User: I have a nanobody aimed at ribosome-binding factor A from Candidatus Tagabacteria, a protein that helps mature the small ribosomal subunit. How does the starting design sit on it?
Target sequence: MNNHKKERLQSLFQKLISVFLQRANIKDCLITVTHIEFSENLKNVKVFVSIYPEKEENNILKILEKQKSGLKKHLASKTRMKFLPNVNLEIDKGEKNRLRIEELLNK
Starting design: EVQLVESGGGQVETGGSLRLSCQASGSTSSILQFAWFRQRPGKEREFVATILLFDGITTYGSSVKGRFTISRDNAKSTVYLQMNSLKPEDTAVYYCYASAEGGHSWGQGTQVTVSS

Computed backbone of the complex, before any changes:
């Protein structure tokens, strides 16, 4: 697999998914895509998100799962992929730990 | 590795206006999205506004929609928050936030105080 092609696809998906999530219009919440991981065969993609406020993470993930078909349609309209990957949304726990460390260092 | 510095905070009377700025430095070409959050006394940090840099889409928190406007100057890697029709409940520390490839950053905050 060409690493440059994989990196370009990850960057494109991060941008396209970020547009979709912002337009999802979930009141008073910010959802950001922190990074994208494709499987080697490109059949699966993990989308890591940060959700604010943190207490709404589970509820927002449930809402986003209901919008998955719309997300796939958005990706199909904006890419030329012959076969769209299965999309899995996950909370980015590494980003939460980094932000916590930054808050402690800023005391 | 993006650093954010807010400015423009201060004291203003009810009904007044104030403009916040946030300058980004470091790996600024990797920034995908800016946001403003605020933390009111005794409350958790809450979402105020965001702008997605790819296509300029903006979204606002329900308590500020219609009164606040987020905008950007890509050449200066700067995001702004124009705050109009200010109310005492807008009193808070306002934080700049940036989402970038590989991570996120917060600024140190700037105090906004709206007096009666």
């Amino acid at each position: 697999m060409n690493n440059h092609k994989k990196e370009r696809l990850q960057s494109l998906f991060q941008k396209l998914i970020s547009v979709f999530l912002q337009r999802a219009n979930i009141k008073d919440c910010l959802i950001t895509v922190t990074h994208i991981e494709f499987s080697e065969n490109l059949k699966n993609v993990k989308v890591f998100v940060s959700i604010y406020p943190e207490k709404e993470e589970n509820n927002i993930l449930k809402i986003l799962e209901k919008q998955k078909s719309g997300l796939k349609k958005h990706l199909a309209s904006k890419t030329r992929m012959k076969f769209l990957p299965n999309v899995n949304l996950e909370i980015d726990k590494g980003e939460k730990n980094r932000l916590r460390i930054e808050e402690l260092l800023n005391k | 590795e993006v650093q954010l510095v807010e400015s423009g905070g201060g004291q203003v009377e009810t009904g007044g206006s104030l403009r916040l700025s946030c300058q980004a430095s470091g790996s600024t070409s990797s920034i995908l999205q800016f946001a403003w959050f605020r933390q009111r006394p005794g409350k958790e940090r809450e979402f105020v506004a965001t702008i997605l840099l790819f296509d300029g889409i903006t979204t606002y928190g329900s308590s500020v929609k219609g009164r606040f406007t987020i905008s950007r100057d890509n050449a200066k890697s700067t995001v702004y928050l124009q705050m109009n029709s200010l109310k005492p409940e807008d009193t808070a520390v306002y934080y700049c936030y940036a989402s970038a490839e590989g991570g996120h950053s917060w600024g140190q905050g700037t105090q906004v105080t709206v007096s009666s």

Model: All structures and binding effects discussed here are inferred by computation, not observed. Numbering runs sequentially along each chain. In the model, CDR2 lies along a target helix: Leu52 packs on Ser18 and Val19, Phe54 on Lys15, and Ile57 on Gln22 and Arg23. Thr50, Tyr97 and the framework residues Phe37 and Phe47 gather around the target's Leu30. In CDR1, Leu32 packs on Gln14 and Gln33 hydrogen-bonds to Gln22. In CDR3, His104 sits by Thr34 and Glu95. This design is the first template.

User: If it isn't too much trouble, could you let me know whether Q33R, in CDR1, is likely to hurt the interaction with the target?

Model: Yes, it likely hurts it, so the template stays. Gln33 has one hydrogen bond, to the target's Gln22. Arg33 keeps it, adds bonds to Thr32 and the backbone of Ile31, and packs on Leu30. The binder's Phe47 loses its packing on Leu30, but the contacts as a whole don't explain the decline.

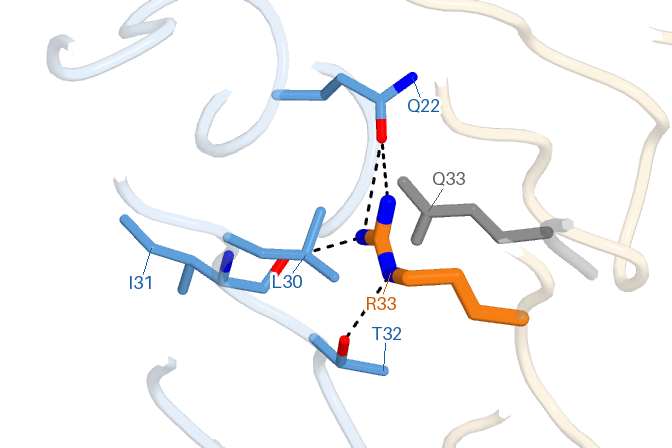
Close-up of Q33R near target residues Gln22, Leu30, Ile31 and Thr32, with the old side chain gray, the new one orange and the target blue. Here and below, any dashes link polar atoms that lie close in one sampled model; the text counts only contacts that most of the models share.

User: Does the L32F/Q33R variant still hold onto the target as well as before?

Model: Yes, and even better, by prediction; both mutations enter the template. Leu32 packs on Gln14, whereas Phe32 packs on Thr32. Arg33 again bonds to Gln22 and the backbone of Ile31 and packs on Leu30. Since Q33R alone is predicted to be worse, L32F makes the difference here, perhaps because its larger aromatic ring gives the loop a better surface to pack with.

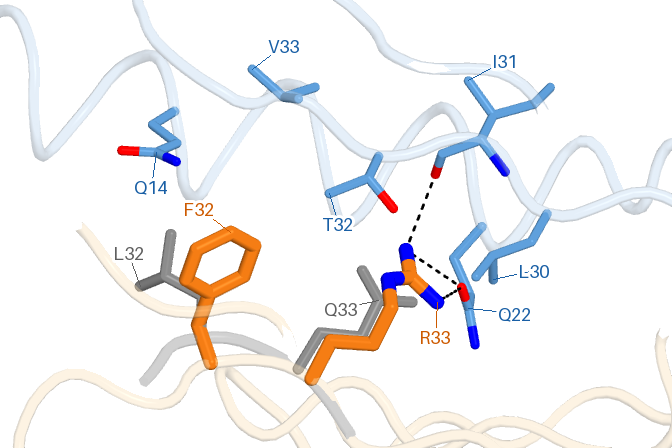
Close-up of L32F and Q33R near target residues Gln14, Gln22, Leu30 and Thr32.

User: Is the binder predicted to bind better or worse after A35F/D55M, one mutation in CDR1 and one in CDR2?

Model: Much worse, apparently, and the template is unchanged. Ala35 only grazes Leu30, while Asp55 packs on Val19 and forms a salt bridge with the target's Arg23. The candidate has no reliable modelled pose, so its new contacts can't be read. Met55 has no charge to offer Arg23, which may contribute, but the two mutations can't be separated.

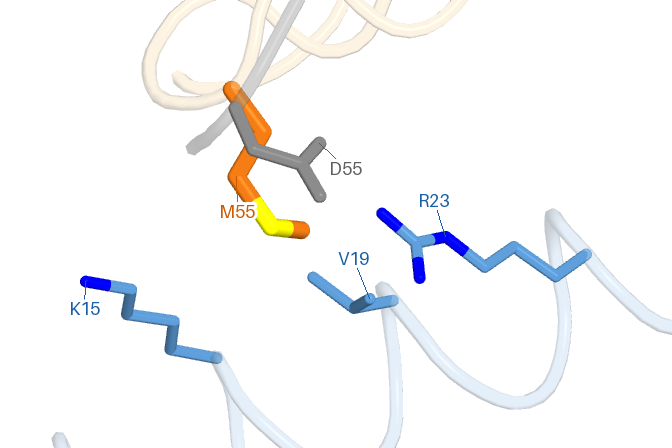
Close-up of D55M, laid onto the earlier design's pose, near target residues Lys15, Val19 and Arg23.

User: If it isn't too much trouble, could you let me know whether R33L is likely to hurt the interaction with the target?

Model: Yes, it likely hurts it badly, so Arg33 stays. Arg33 bonds to Gln22 and the backbone of Ile31 and packs on Leu30; Leu33 merely brushes Gln22. Thr50 gains a hydrogen bond to Gln22, but Phe32 loses Thr32 and Asp55 loses Val19. The likely reason is that leucine's side chain cannot hydrogen-bond at all.

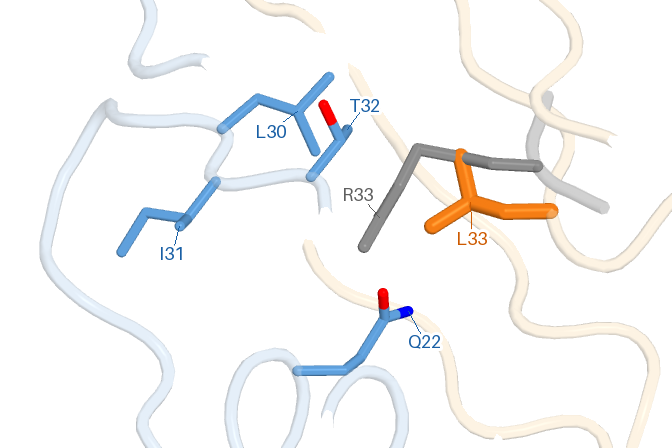
Close-up of R33L near target residues Gln22, Leu30, Ile31 and Thr32.

User: Does the D55E variant still hold onto the target as well as before?

Model: Yes, and even better, by prediction, so Glu55 joins the template. The acid is kept and the side chain lengthened. Glu55 still packs on Val19, though its salt bridge with Arg23 does not appear in this model, and Phe54 loses Lys15 and Ser18. Ile57 gains Val19, and His104 gains contact with the target's Glu102. These mixed changes don't clearly account for the gain.

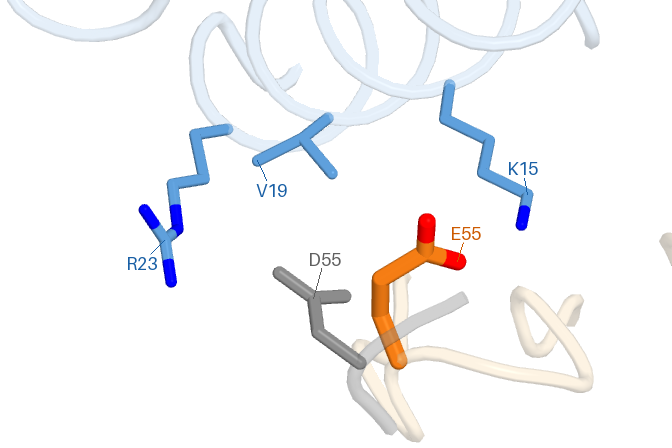
Close-up of D55E near target residues Lys15, Val19 and Arg23.

User: Is the binder predicted to bind better or worse after T50S/L52F/Y97R/G102L, spread over CDR2 and CDR3?

Model: Far worse, apparently; none is carried forward. In the template, Thr50 and Tyr97 pack on Leu30, Leu52 packs on Ser18, Val19 and Gln22, and Gly102 lies near Arg98. The candidate settles into no dependable pose. Putting a charged arginine where Tyr97 meets greasy Leu30 may be part of it, but the blame can't be divided among four mutations.

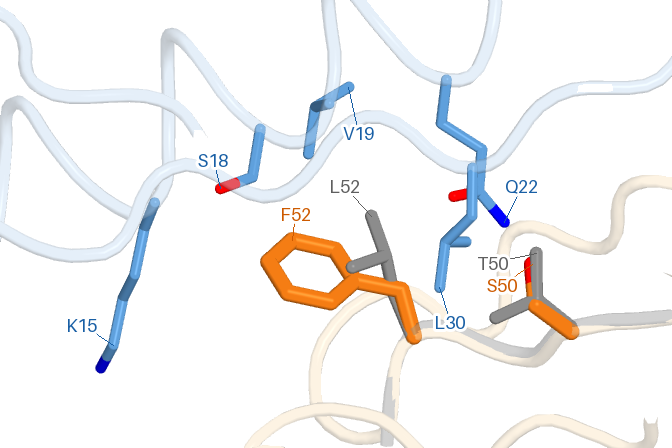
Close-up of T50S and L52F, laid onto the earlier design's pose, near target residues Ser18, Val19, Gln22 and Leu30.

User: If it isn't too much trouble, could you let me know whether I57L/H104Q is likely to hurt the interaction with the target?

Model: Yes, it likely hurts it, and the template stands. Leu57 keeps its backbone hydrogen bond to Gln22 and its packing on Gln22 and Arg23, but loses Val19. His104 bonds to Glu95 and Glu102 and packs on Arg98 and Leu99; Gln104 has just a hydrogen bond to Ser50. Phe54 regains Lys15 and Ser18, which probably doesn't repay the thinner hold at position 104.

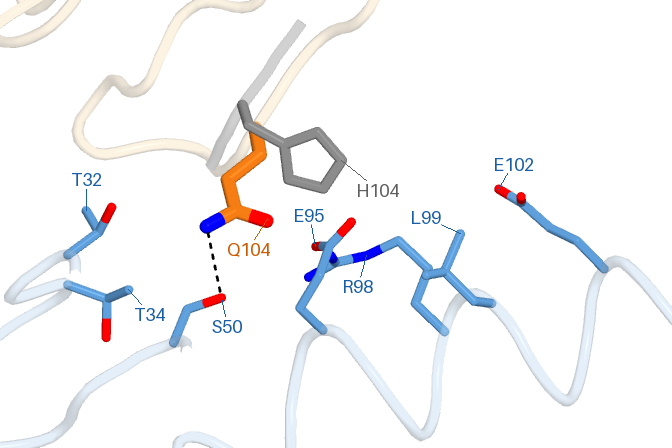
Close-up of H104Q near target residues Ser50, Glu95, Arg98, Leu99 and Glu102.

User: Does the E101Y/G103R variant, with both mutations in CDR3, still hold onto the target as well as before?

Model: No, it is expected to hold on much less well, so neither is kept. Glu101 has no steady contact, while Tyr101 packs on Gln14. Gly103 grazes Glu95, and Arg103 does little more, grazing Glu95 and Arg98. Meanwhile His104 loses Glu102 and Phe47 loses Cys29. The new tyrosine contact probably can't cover those losses, though the pair isn't separated.

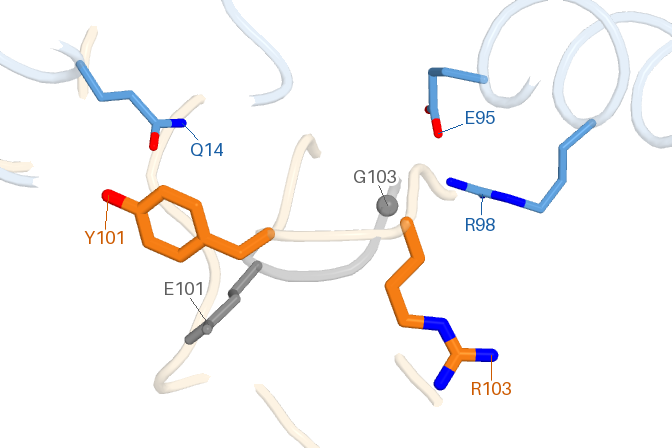
Close-up of E101Y and G103R near target residues Gln14, Glu95 and Arg98.

User: Is the binder predicted to bind better or worse after I57S/T59Q, both in CDR2?

Model: Worse, apparently, and the template remains. Ile57 packs on Val19, Gln22 and Arg23 and makes a backbone hydrogen bond to Gln22. Ser57 keeps that bond and adds one from its side chain, but the packing goes. Thr59 trades its packing on Gln22 for Gln59's hydrogen bond to the backbone of Cys29. Serine is probably too small and polar to replace isoleucine's packing.

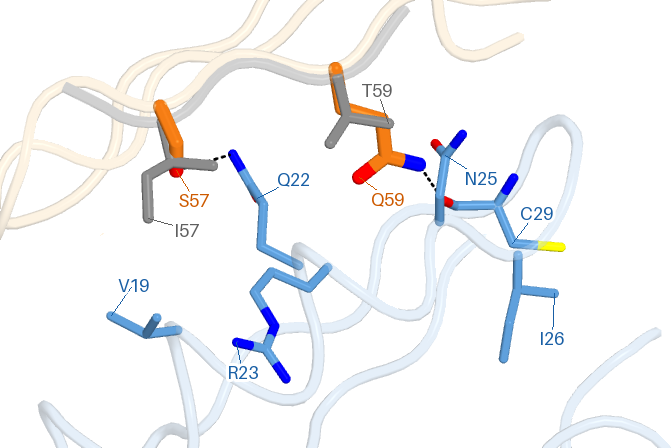
Close-up of I57S and T59Q near target residues Val19, Gln22, Arg23 and Cys29.

User: If it isn't too much trouble, could you let me know whether T50L/I51V is likely to hurt the interaction with the target?

Model: Yes, it likely hurts it severely; the template keeps Thr50 and Ile51. Thr50 packs on Leu30, and Ile51 only skims Gln22. No trustworthy pose emerges for the candidate. Leucine is bulkier than threonine and may crowd the spot beside Leu30, but the pair doesn't isolate that effect.

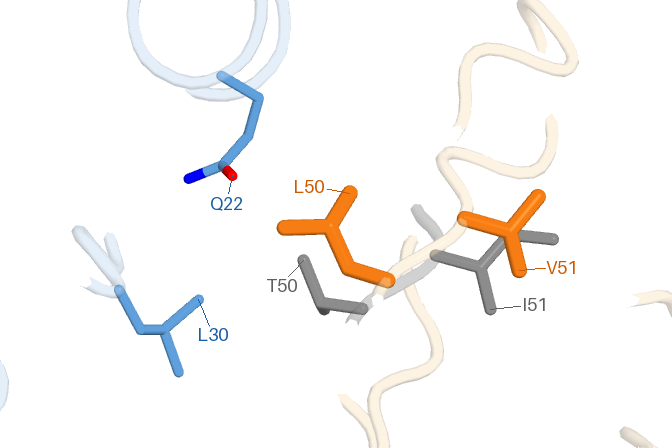
Close-up of T50L and I51V near target residues Gln22 and Leu30.

User: Does the I57L/S99A/G103R/H104Q variant still hold onto the target as well as before?

Model: Yes, and even better, by prediction; all four mutations enter the template. Leu57 keeps every contact of Ile57. Ala99, like Ser99, just touches Thr32. Arg103 packs on the target's Arg98 despite their like charges. Gln104 gives up His104's bonds to Glu102, but bonds to Ser50, packs on Leu99 and makes backbone hydrogen bonds to Glu95 and Arg98. I57L/H104Q alone is predicted to be worse, so S99A and G103R together turn the result, perhaps by helping position 104 settle.

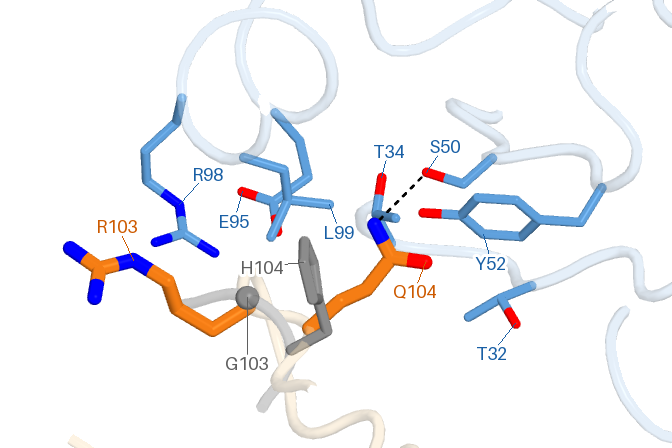
Close-up of G103R and H104Q near target residues Ser50, Glu95, Arg98 and Leu99.

User: Is the binder predicted to bind better or worse after A35I/L52P/E55D/G102E?

Model: Far worse, apparently, so nothing changes in the template. There, Leu52 packs on Ser18, Val19 and Gln22, Glu55 packs on Val19 and pairs with Arg23, and Gly102 shares a backbone hydrogen bond with Thr34. Ala35 only nears Leu30. The candidate yields no pose worth interpreting. Proline's stiff backbone at position 52 is a possible cause, but any of the four could be involved.

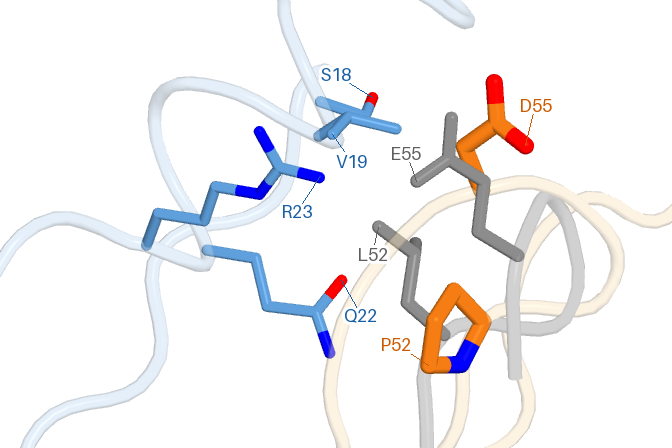
Close-up of L52P and E55D near target residues Ser18, Val19, Gln22 and Arg23.

User: If it isn't too much trouble, could you let me know whether T50Q is likely to hurt the interaction with the target?

Model: Yes, it likely hurts it a great deal, and Thr50 stays. Gln50 still packs on Leu30 and adds Gln22, yet Phe47 loses Cys29 and Trp106 loses Tyr52. The longer side chain probably disturbs its neighbors more than its extra contact repays.

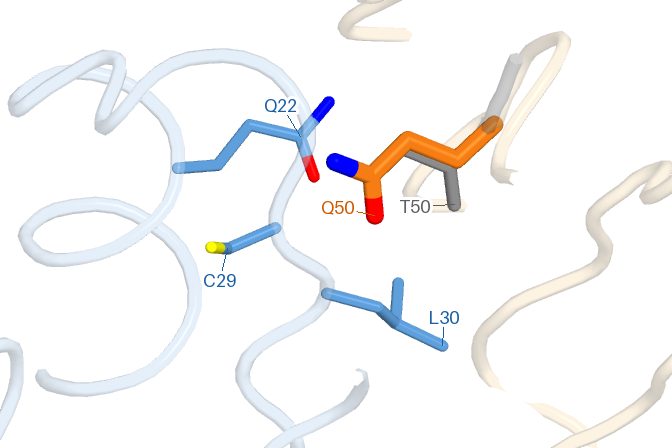
Close-up of T50Q near target residues Gln22, Cys29 and Leu30.

User: Does the L52F/A99P variant still hold onto the target as well as before?

Model: No, it is predicted to hold on far less well, so both are dropped. Phe52 packs on the same Ser18, Val19 and Gln22 as Leu52, and Pro99 packs on Thr32, which Ala99 only touches. But the whole binder shifts: Phe32 leaves Thr32 for Gln14, Lys15 and Ser18, and Arg33 loses Leu30 and Thr32. Rigid proline may reshape CDR3, though the pair alone can't show which mutation is responsible.

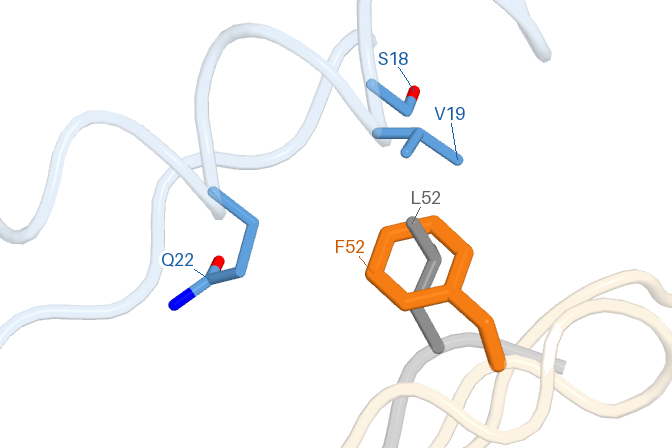
Close-up of L52F near target residues Ser18, Val19 and Gln22.

User: Is the binder predicted to bind better or worse after F32Y/E55D/Y97R/A99I?

Model: Far worse, apparently; the template is kept. Tyr32 swaps Thr32 for Gln14 and a hydrogen bond to the backbone of Val33. Asp55 scarcely reaches Val19 and Arg23, where Glu55 packs and pairs. Arg97 gives up Tyr97's contacts with Leu30 and Thr32 for Leu99, while Ile99 packs on Thr32. Arg33 also loses its bonds to Ile31 and Thr32. Asp55's shorter side chain may explain its weaker contact, but not the whole result.

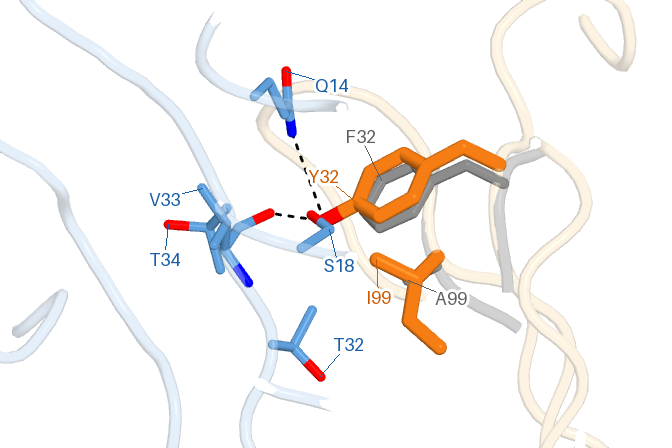
Close-up of F32Y and A99I near target residues Gln14, Thr32 and Val33.

User: If it isn't too much trouble, could you let me know whether L52F by itself is likely to hurt the interaction with the target?

Model: Yes, it likely hurts it, so Leu52 stays. Phe52 packs on the same three residues, Ser18, Val19 and Gln22. Around it, though, Phe54 loses Ser18, Leu57 loses its backbone hydrogen bond to Gln22, and Arg33 loses Thr32. The bulkier ring probably fits only at its neighbors' expense.

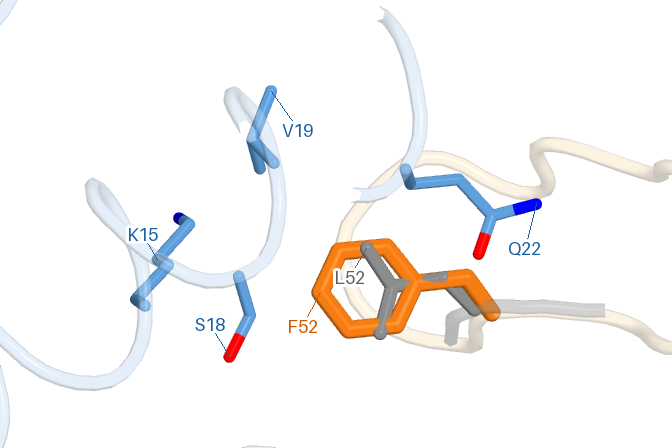
Close-up of L52F near target residues Lys15, Ser18, Val19 and Gln22.

User: Does the F54Y/Q104E variant still hold onto the target as well as before?

Model: Yes, just about as well, by prediction, but with no gain the template isn't replaced. Tyr54 packs on Lys15 and Ser18 exactly as Phe54 does. Glu104 keeps the bonds to Ser50, Glu95 and Arg98 and adds Tyr52 and Thr34, but its negative charge sits near the target's Glu95. That repulsion may offset the added contacts.

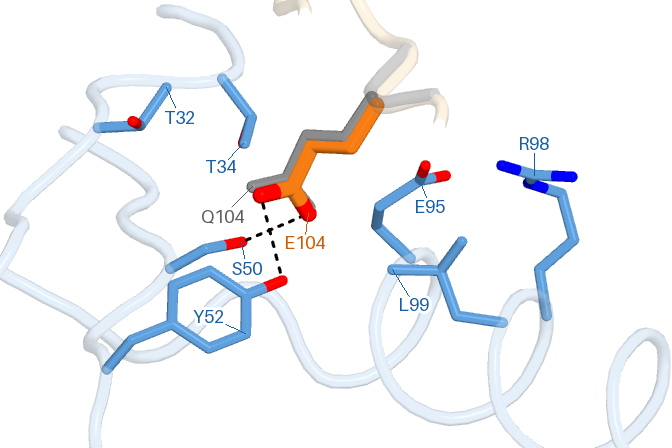
Close-up of Q104E near target residues Thr34, Ser50, Tyr52, Glu95 and Arg98.

User: Is the binder predicted to bind better or worse after R33Q/T59V?

Model: Worse, apparently, and the template holds. Gln33 keeps Arg33's bonds to Thr32 and the backbone of Ile31, but loses Gln22 and the packing on Leu30. Val59 packs on Gln22 as Thr59 does, while Leu57 loses its backbone bond there. Glutamine's shorter side chain probably covers less of the site, though T59V may also matter.

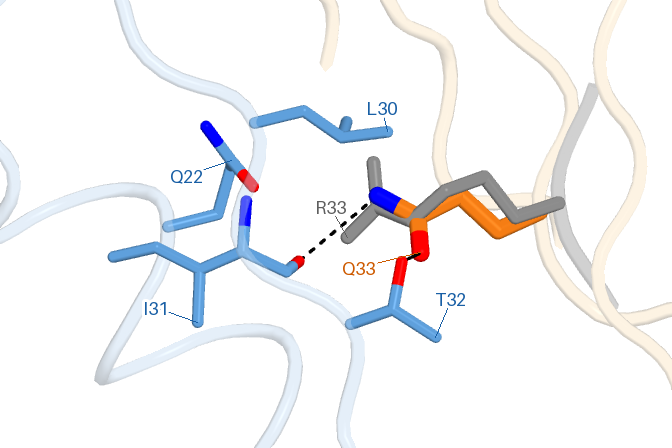
Close-up of R33Q near target residues Gln22, Leu30, Ile31 and Thr32.

User: Which design is the best overall, then, and what does this target want from a binder?

Model: The best is the template from I57L/S99A/G103R/H104Q, which also carries L32F, Q33R and D55E. It is predicted to bind far better than the starting design.
Final design: EVQLVESGGGQVETGGSLRLSCQASGSTSSIFRFAWFRQRPGKEREFVATILLFEGLTTYGSSVKGRFTISRDNAKSTVYLQMNSLKPEDTAVYYCYAAAEGRQSWGQGTQVTVSS

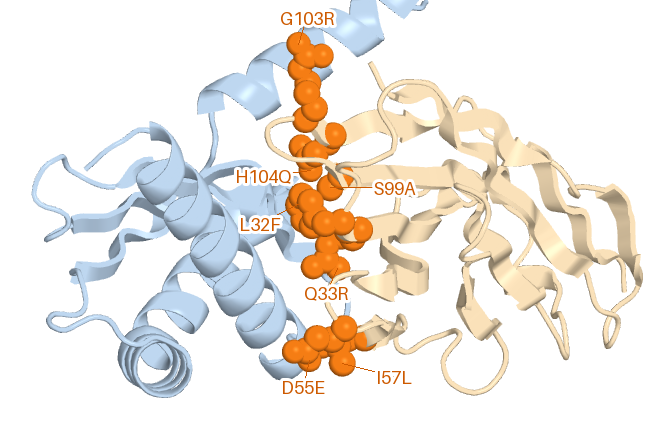
The whole final complex, with the target pale blue, the binder pale orange and the side chains that differ from the start shown as orange spheres.

For the helix, the predictions favor a greasy strip in CDR2: Leu52 on Ser18, Val19 and Gln22, an aromatic at 54 by Lys15, and a greasy residue at 57, where leucine's own share is unknown. Phenylalanine at 52 is best avoided, as is serine at 57, though that was only tried alongside T59Q. At 55, glutamate is favored over aspartate, with its charge near Arg23.

Around Leu30, they favor keeping compact Thr50, since the longer glutamine alone is predicted to cost a lot, and Tyr97, though arginine there was only tried among other mutations. Arg33 suits the polar groups of Gln22, Ile31 and Thr32 while also packing on Leu30. Leucine there is predicted to lose badly, and arginine is seen to pay off only with Phe32 beside it.

In CDR3, Gln104 is favored in company with Ala99 and Arg103, whose separate shares are unknown; glutamate at 104 looks about equal. Changes at Ala35 and Gly102 appear only in combinations that lose their pose, so leaving both small is the cautious choice. Above all, an added contact is no guarantee of a stronger predicted hold if neighboring residues lose theirs.